# Reading a Nanobody Interface on a Bacterial DUF4058 Protein

Our starting design is a 113-residue nanobody (VHH) that sits against strands, loops and a helix of its target, a bacterial DUF4058 domain-containing protein.

Target sequence: MPTIFPGMDPYLEHPSLWPGFHNWFIISMAEAMQQRLRPRYLAAVEARVYIEGGDRDVIPDVLIRRPGPRPDGPGPGGRQAVAVAEEDGPVIVRAAPGVEVNESYLTILDRSSGLRVVTVIELLSPSNKCRGPGRSLYRQKQRDVLGSDAHLVELDLLRTGRHTVAVPGGLAESRGPYHYLICVTRARRPRDEFELYPRSLRRPLPTLSIPLADPDPDLRLDLNPVLSRTYDAGSYRDRIDYARPCRPALSDEDQAWADGLIRRPEPPADV

Starting nanobody: EVQLVESGGGVVQPGGSLRLSCVASRISLGNRIMAWYRQTPGNQRDWLATILASGELLYADSVKGRFTVSRDNAKNTVYLQMNSLRPEDTALYYCRDQIRSYWGQGTLVTVSS

Predicted complex (target, then binder):
Amino acid sequence: MPTIFPGMDPYLEHPSLWPGFHNWFIISMAEAMQQRLRPRYLAAVEARVYIEGGDRDVIPDVLIRRPGPRPDGPGPGGRQAVAVAEEDGPVIVRAAPGVEVNESYLTILDRSSGLRVVTVIELLSPSNKCRGPGRSLYRQKQRDVLGSDAHLVELDLLRTGRHTVAVPGGLAESRGPYHYLICVTRARRPRDEFELYPRSLRRPLPTLSIPLADPDPDLRLDLNPVLSRTYDAGSYRDRIDYARPCRPALSDEDQAWADGLIRRPEPPADV
Amino acid sequence: EVQLVESGGGVVQPGGSLRLSCVASRISLGNRIMAWYRQTPGNQRDWLATILASGELLYADSVKGRFTVSRDNAKNTVYLQMNSLRPEDTALYYCRDQIRSYWGQGTLVTVSS
Repeated sequence: MPTIFPGMDPYLEHPSLWPGFHNWFIISMAEAMQQRLRPRYLAAVEARVYIEGGDRDVIPDVLIRRPGPRPDGPGPGGRQAVAVAEEDGPVIVRAAPGVEVNESYLTILDRSSGLRVVTVIELLSPSNKCRGPGRSLYRQKQRDVLGSDAHLVELDLLRTGRHTVAVPGGLAESRGPYHYLICVTRARRPRDEFELYPRSLRRPLPTLSIPLADPDPDLRLDLNPVLSRTYDAGSYRDRIDYARPCRPALSDEDQAWADGLIRRPEPPADV
Repeated sequence: EVQLVESGGGVVQPGGSLRLSCVASRISLGNRIMAWYRQTPGNQRDWLATILASGELLYADSVKGRFTVSRDNAKNTVYLQMNSLRPEDTALYYCRDQIRSYWGQGTLVTVSS
């Protein structure tokens, strides 16, 4: 099942689809690299685990909106804008527990040095790009990697949220507009050089040069087969509702372009 | 300031057991790749065991079957259980963060009769 788009499918960014897609994409990357990394290296799929969306900051509506059970006598004719409920005993409320999140990433480990981390490969999640524990953990890991001898590869395939990859946002934007950004920050001192793969929605994903340890050359990884394998394995053709507007929204121009691809008849195999 | 502190070293007879602990301050060990090394005077540090963030365990051939690494996230601690100790296991033992290269001060293990 080929993807409809020439590169990233913007419909995959939908919050209900992204967590599953993210995990499949990480696994597909590891699978694509694993035999080419032997014998010296190992690609390990690892995870951040944290609690998201707990009720600790939520005030239950029940305490605010419960009027008295029997307002007898002459109610004041609207003198108070808000009726405050009074209870003789405590009001029992239940907090929802947060949802456990398992957020995958890759490490390339050097077997000749006791599994030291050579390269960290991150695929950004929406929680990394907004306030919360997911961003805090991502930023802590990013600082640790940047302060180490490990390379950092960051794939930002999300059009929305705060700028998060290691390159300063103003510097990344000076290269022109983009929808997606991949940033490779090599282990060197000082860490002031960034290899960028900015991508428009209308272009294929790049072939990455994934750095390894000296003196080994970079591992070249074409992301388009990885995306296609992820799309097929997750049955995203059947799970995406292309008849609905894209979420997050595209610009009017980009949605019209996307609509042209979505409605395109299947081309003849020998056209 | 990040600190790793090893403890649990001591003197033990051959065939005995010891459990080493590595406790961290200011960082969580639960999402980290942690390793144990040892060093004898005048030699480089030898890798012994690694625990991945996933919990996967890898060992050097010299310690397979005798040493076990584990992690307790609630105590922010990584352990090295050492069984069937031999005189050649006498060394200073270190834990290490495999990304940041944080090292502890080490804990001395002496195997002698």

Residues are numbered sequentially along each chain, not by an antibody convention. All structures and outcomes here are computed, so the effects on binding are plausible predictions rather than measurements.

The binder's CDR2 lies against target Glu46, Gly114 and Leu115, with framework Trp47 also meeting Gly114. CDR3 runs along target Arg116 and Val117 and reaches the helix bearing Asp144 and Val145. From CDR1, Arg32 forms a salt bridge with that aspartate.

## 1. Thr50Ala

Binder Thr50, in CDR2, hydrogen-bonds to the backbone of target Gly114 and rests against Leu115. With alanine here, engagement with the target is predicted to intensify, and the substitution is kept.

Ala50 loses the hydrogen bond and only grazes Leu115, so the contacts do not explain the gain. Perhaps a smaller side chain lets its neighbours settle more comfortably.

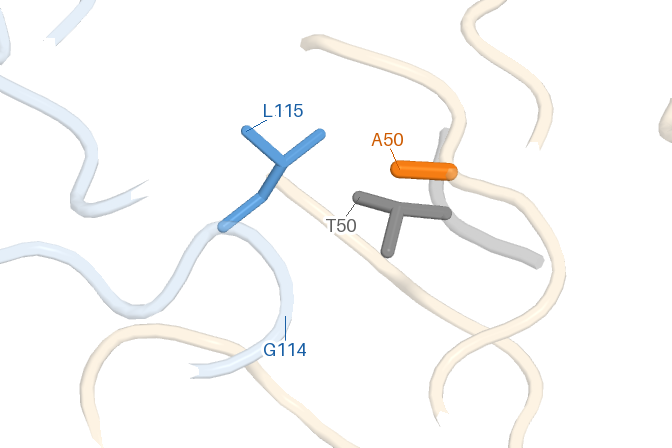
Thr50Ala beside target Gly114 and Leu115, with the old side chain in gray, the new one in orange and target residues in blue. Only one of the repeated predictions is pictured each time, with dashes for its possible hydrogen bonds; a bond that most other predictions lack is treated as absent in the text.

## 2. Leu58Glu

Binder Leu58, also in CDR2, lies against target Leu115. The predicted consequence of glutamate for complex formation is a loss, so leucine stays.

Glu58 still touches Leu115, but binder Trp47 loses contact with that leucine, and binder Gln98 loses its hydrogen bond to the Leu115 backbone. A carboxylate is costly to strip of water, and this nonpolar patch probably offers little in return.

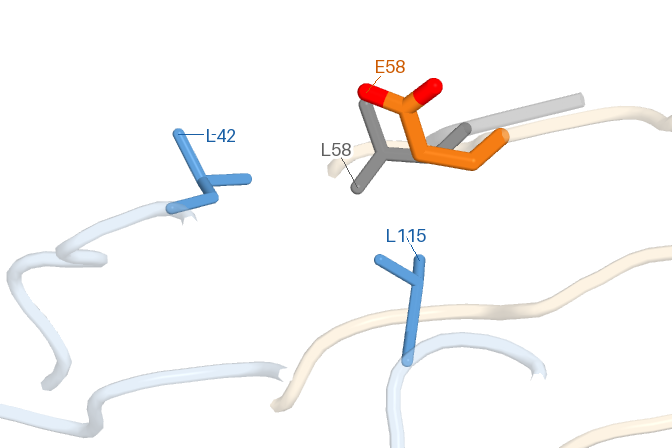
Leu58Glu with target Leu42 and Leu115.

## 3. Ile33Ser

Binder Ile33, in CDR1, contacts target Glu46. In the prediction, the binder bearing serine falls far below the best design so far, and it is set aside.

No reliable bound arrangement emerges, so we cannot describe new contacts. Serine removes most of the side chain's hydrophobic bulk, which may be needed to fill the interface or support the loop.

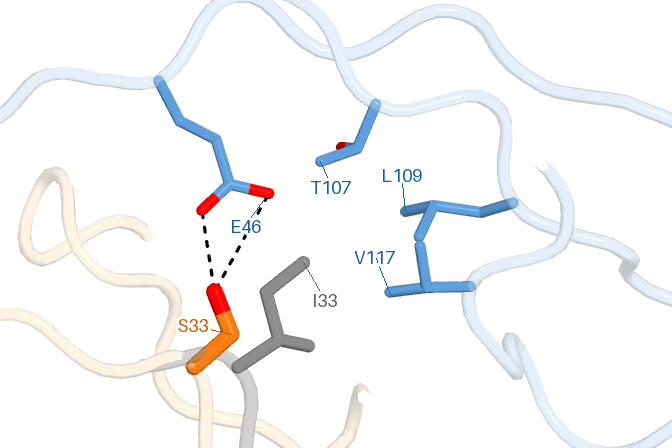
Ile33Ser with target Glu46, Thr107, Leu109 and Val117.

## 4. Ala53Val

Binder Ala53, in CDR2, hydrogen-bonds through its backbone to target Glu46. Valine is expected to strengthen binding, and it is carried forward.

Val53 keeps that bond and adds side-chain packing against Glu46. Elsewhere, binder Ile33 gains contact with target Leu109, while binder Ile99 parts from target Lys141. The likely benefit is a snugger fit that leaves the backbone bond undisturbed.

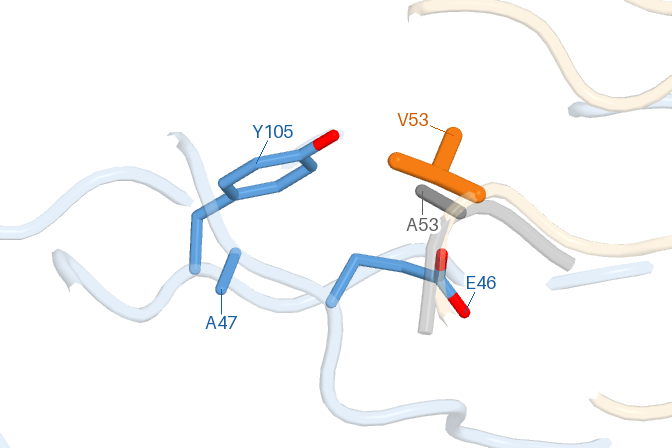
Ala53Val with target Glu46, Ala47 and Tyr105.

## 5. Val53Thr

Binder Val53 now holds target Glu46 through both backbone and side chain. With threonine, modelled engagement fades, so valine remains.

Thr53 retains those contacts and adds hydrogen bonds to Glu46 and the backbone of target Ala47. However, binder Ile33 shifts from target Leu109 to Glu46, and the hydrogen bonds from binder Ser54 to Glu46 and binder Arg100 to target Gly147 disappear. The new bonds apparently fail to repay these losses. Always look beyond the substituted residue.

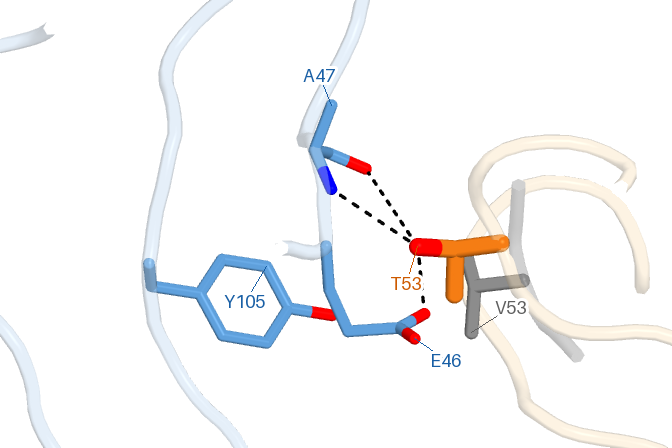
Val53Thr with target Glu46, Ala47 and Tyr105.

## 6. Gly30Arg

Binder Gly30, in CDR1, has no persistent contact with the target. For arginine, the computed effect on complex formation is a loss, and glycine is retained.

Arg30 finds no lasting partner either. Binder Tyr37 gains a hydrogen bond to the backbone of target Gly114, but Ile33 loses target Leu109. Glycine may permit a loop shape that positions Ile33, although this explanation is indirect.

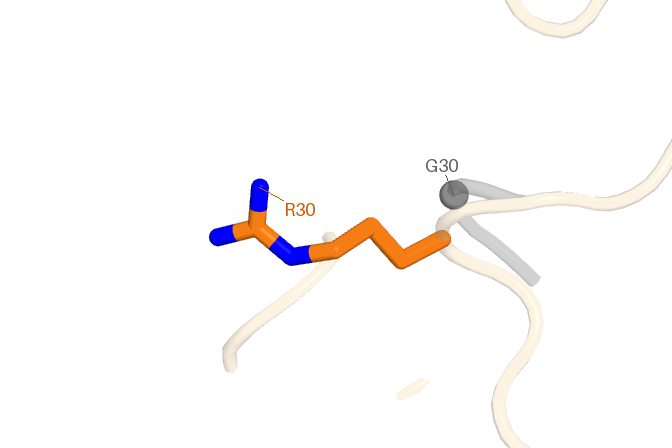
Gly30Arg, with no target residue near enough to be drawn.

## 7. Ile33Thr

In the best design so far, binder Ile33 leans on target Leu109. The threonine variant is predicted to perform far worse and is dropped.

Thr33 loses Leu109 and merely brushes target Glu46. Threonine keeps isoleucine's branching but is shorter and polar. Together with the serine variant, this suggests that the position needs a substantial hydrophobic side chain.

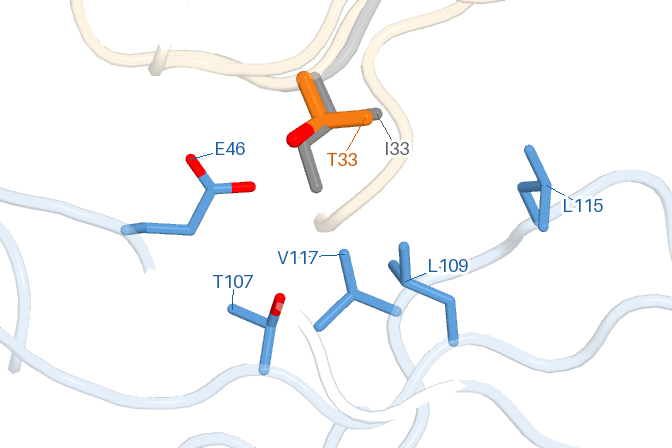
Ile33Thr with target Glu46, Thr107, Leu109, Leu115 and Val117.

## 8. Ile99Leu

Binder Ile99, in CDR3, sits against target Val117 and Val145. Leucine is predicted to strengthen binding, and it joins the design.

Leu99 keeps both valines and also reaches target Asp144 and Ser148. The two isomers differ in shape: leucine branches farther from the backbone, which probably fills the space between target strand and helix more fully.

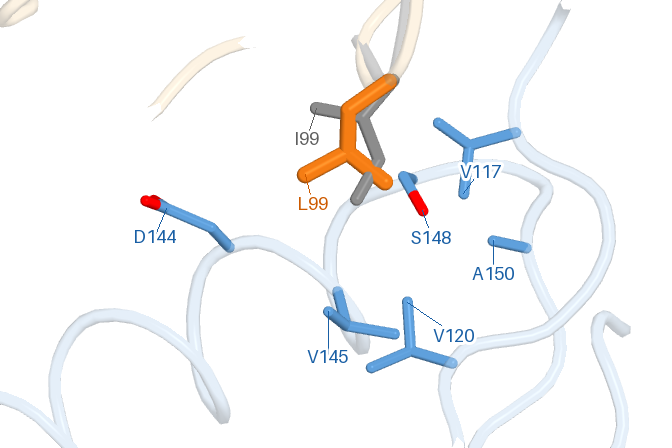
Ile99Leu with target Val117, Asp144, Val145 and Ser148.

## 9. Val53Lys

We return to binder Val53, which rests on target Glu46 and bonds to it through the backbone. With lysine, predicted engagement falls sharply, so valine is kept.

Lys53 forms no salt bridge with Glu46, instead hydrogen-bonding to the backbone of target Ala47. The backbone bonds from binder positions 53 and 54 to Glu46 vanish, as does the bond from binder Trp47 to target Gly114. The long side chain seems to dislodge CDR2.

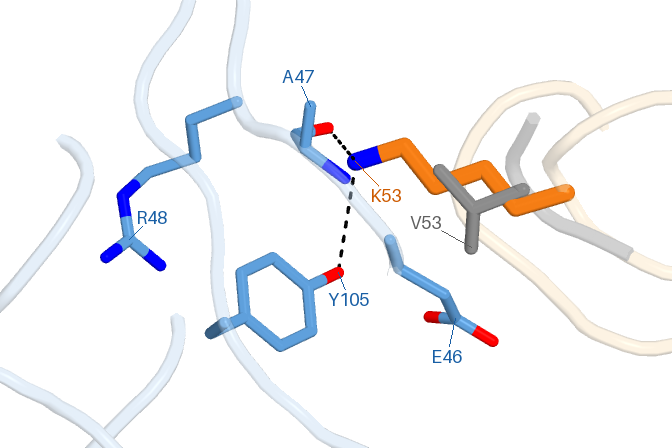
Val53Lys with target Glu46, Ala47, Arg48 and Tyr105.

## 10. Leu58Tyr

Binder Leu58 contacts target Leu115. Tyrosine brings a predicted gain in complex formation and is adopted.

Tyr58 spans target Leu115 and Leu42, although binder Trp47 loses touch with Leu115. An aromatic ring plausibly covers this hydrophobic patch better than leucine, without the charge that glutamate brought.

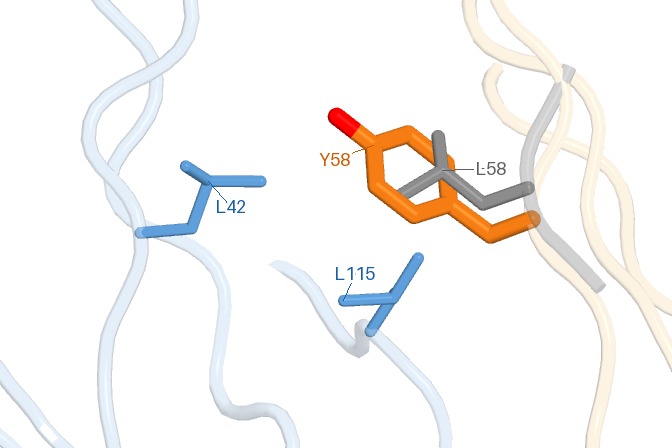
Leu58Tyr with target Leu42 and Leu115.

## 11. Val53Arg

Binder Val53 still makes its backbone bond and side-chain contact with target Glu46. The binder bearing arginine is computed to underperform the best design so far, and valine stays.

Like lysine, Arg53 bonds to the backbone of target Ala47 and gives up Glu46. Close fit appears to matter more here than opposite charge: a nearby glutamate does not guarantee a salt bridge.

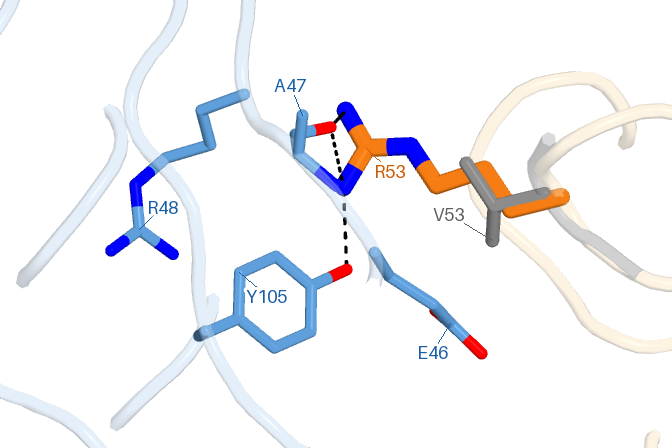
Val53Arg with target Glu46, Ala47, Arg48 and Tyr105.

## 12. Leu52Ser

Binder Leu52, in CDR2, now nestles against target Leu109. Serine is expected to weaken binding greatly and is not carried forward.

Ser52 makes only a glancing contact with target Glu46, and neighbouring Val53 loses its backbone bond to that residue. Leucine probably both covers Leu109 and holds the loop in position.

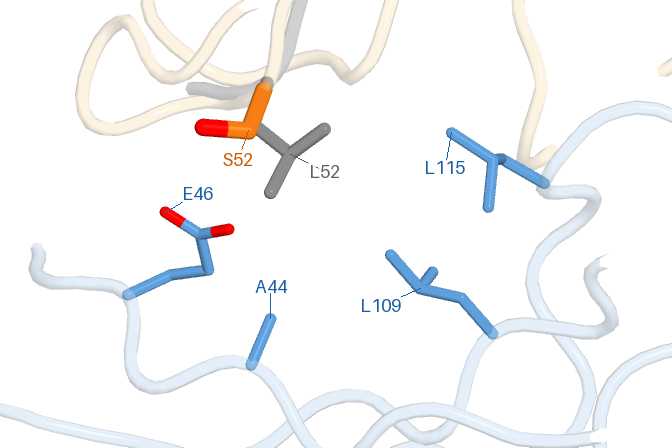
Leu52Ser with target Ala44, Glu46, Leu109 and Leu115.

## 13. Arg96Tyr

Binder Arg96, at the base of CDR3, lies against target Arg116, bringing like charges together. With tyrosine, engagement is predicted to fade, so arginine remains.

Tyr96 touches and hydrogen-bonds to Arg116, and binder Gln98 gains a bond to the backbone of target Leu115. Yet Gln98 loses its backbone pairing with target Val117, and binder Tyr37 its bond to the backbone of target Ser113. Those losses may outweigh any relief from repulsion.

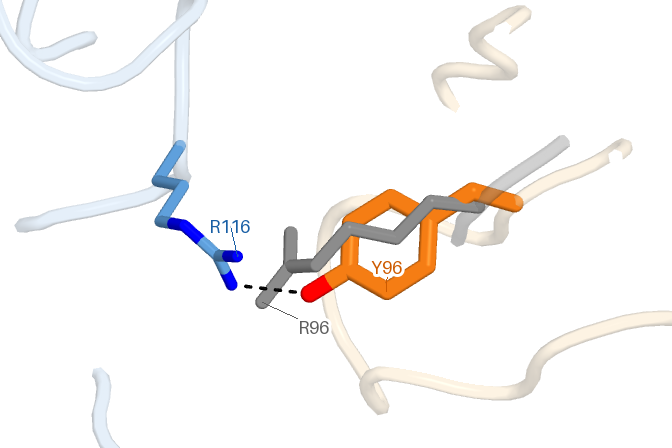
Arg96Tyr with target Arg116.

## 14. Arg32Thr

Binder Arg32 forms the salt bridge with target Asp144. Threonine makes essentially no difference to predicted complex formation, and the design keeps arginine.

Thr32 has no lasting target contact, and binder Arg100 lets go of target Gly147 and Ser148. The contacts alone do not explain the tie. Possibly the salt bridge contributes little, since water competes well for charged groups.

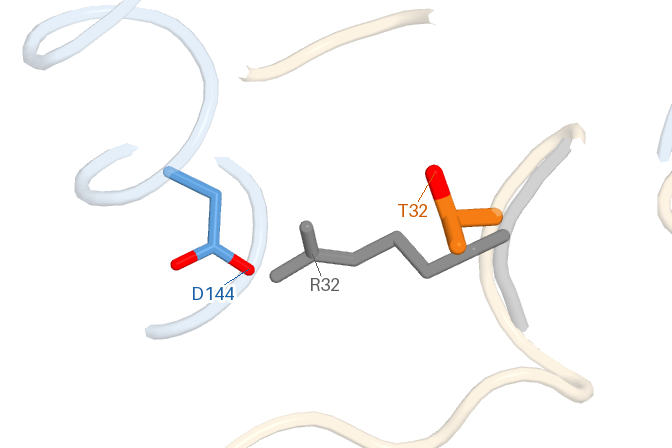
Arg32Thr with target Asp144.

## 15. Leu99Val

Binder Leu99 touches target Val117, Asp144, Val145 and Ser148. The binder bearing valine is predicted to fall far short of the best design so far, so leucine stays.

Val99 reaches only the valines. Binder Arg100 loses Ser148 and its bond to Gly147, while binder Glu56 approaches the like charge of target Glu46. The order of leucine, then isoleucine, then valine suggests that both volume and reach matter.

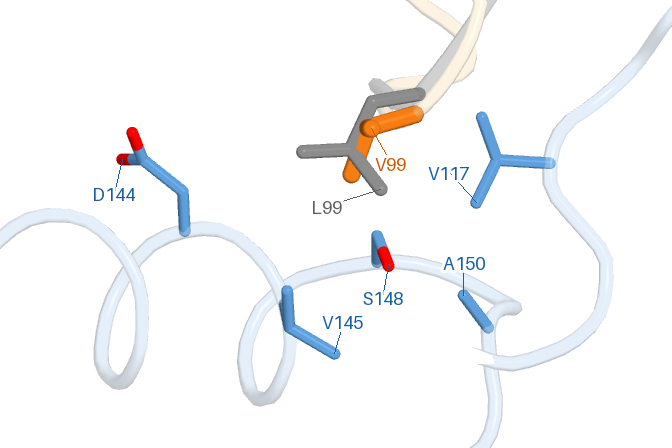
Leu99Val with target Val117, Asp144, Val145 and Ser148.

## The resulting design

The best design overall is Thr50Ala/Ala53Val/Leu58Tyr/Ile99Leu. It has a confidently modelled interface and is predicted to bind far better than the starting nanobody.

Final sequence: EVQLVESGGGVVQPGGSLRLSCVASRISLGNRIMAWYRQTPGNQRDWLAAILVSGELYYADSVKGRFTVSRDNAKNTVYLQMNSLRPEDTALYYCRDQLRSYWGQGTLVTVSS

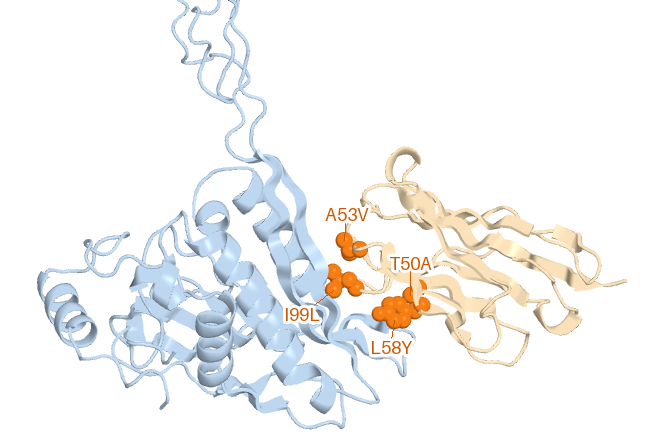
The whole final complex, with the target in pale blue, the binder in pale orange and side chains that differ from the start as orange spheres.

## What this target wants from a binder

The predictions favor well-fitted hydrophobic side chains. Binder Ile33 and Leu52 cover target Leu109, aromatic Tyr58 spans target Leu42 and Leu115, and Leu99 reaches between target Val117 and the helix bearing Val145. Position 53 does best with compact, nonpolar valine against target Glu46, and position 50 with small alanine.

They also favor preserving hydrogen bonds that involve the backbone, especially from binder Val53 and Ser54 to target Glu46, and from binder Gln98 to target Val117. Gly30 and Arg96 fare better than their tested replacements, whereas the Arg32 salt bridge appears dispensable.

The changes they disfavor are small polar residues at binder positions 33 and 52, threonine or long positive side chains at 53, a negative charge at 58, and a shorter side chain at 99.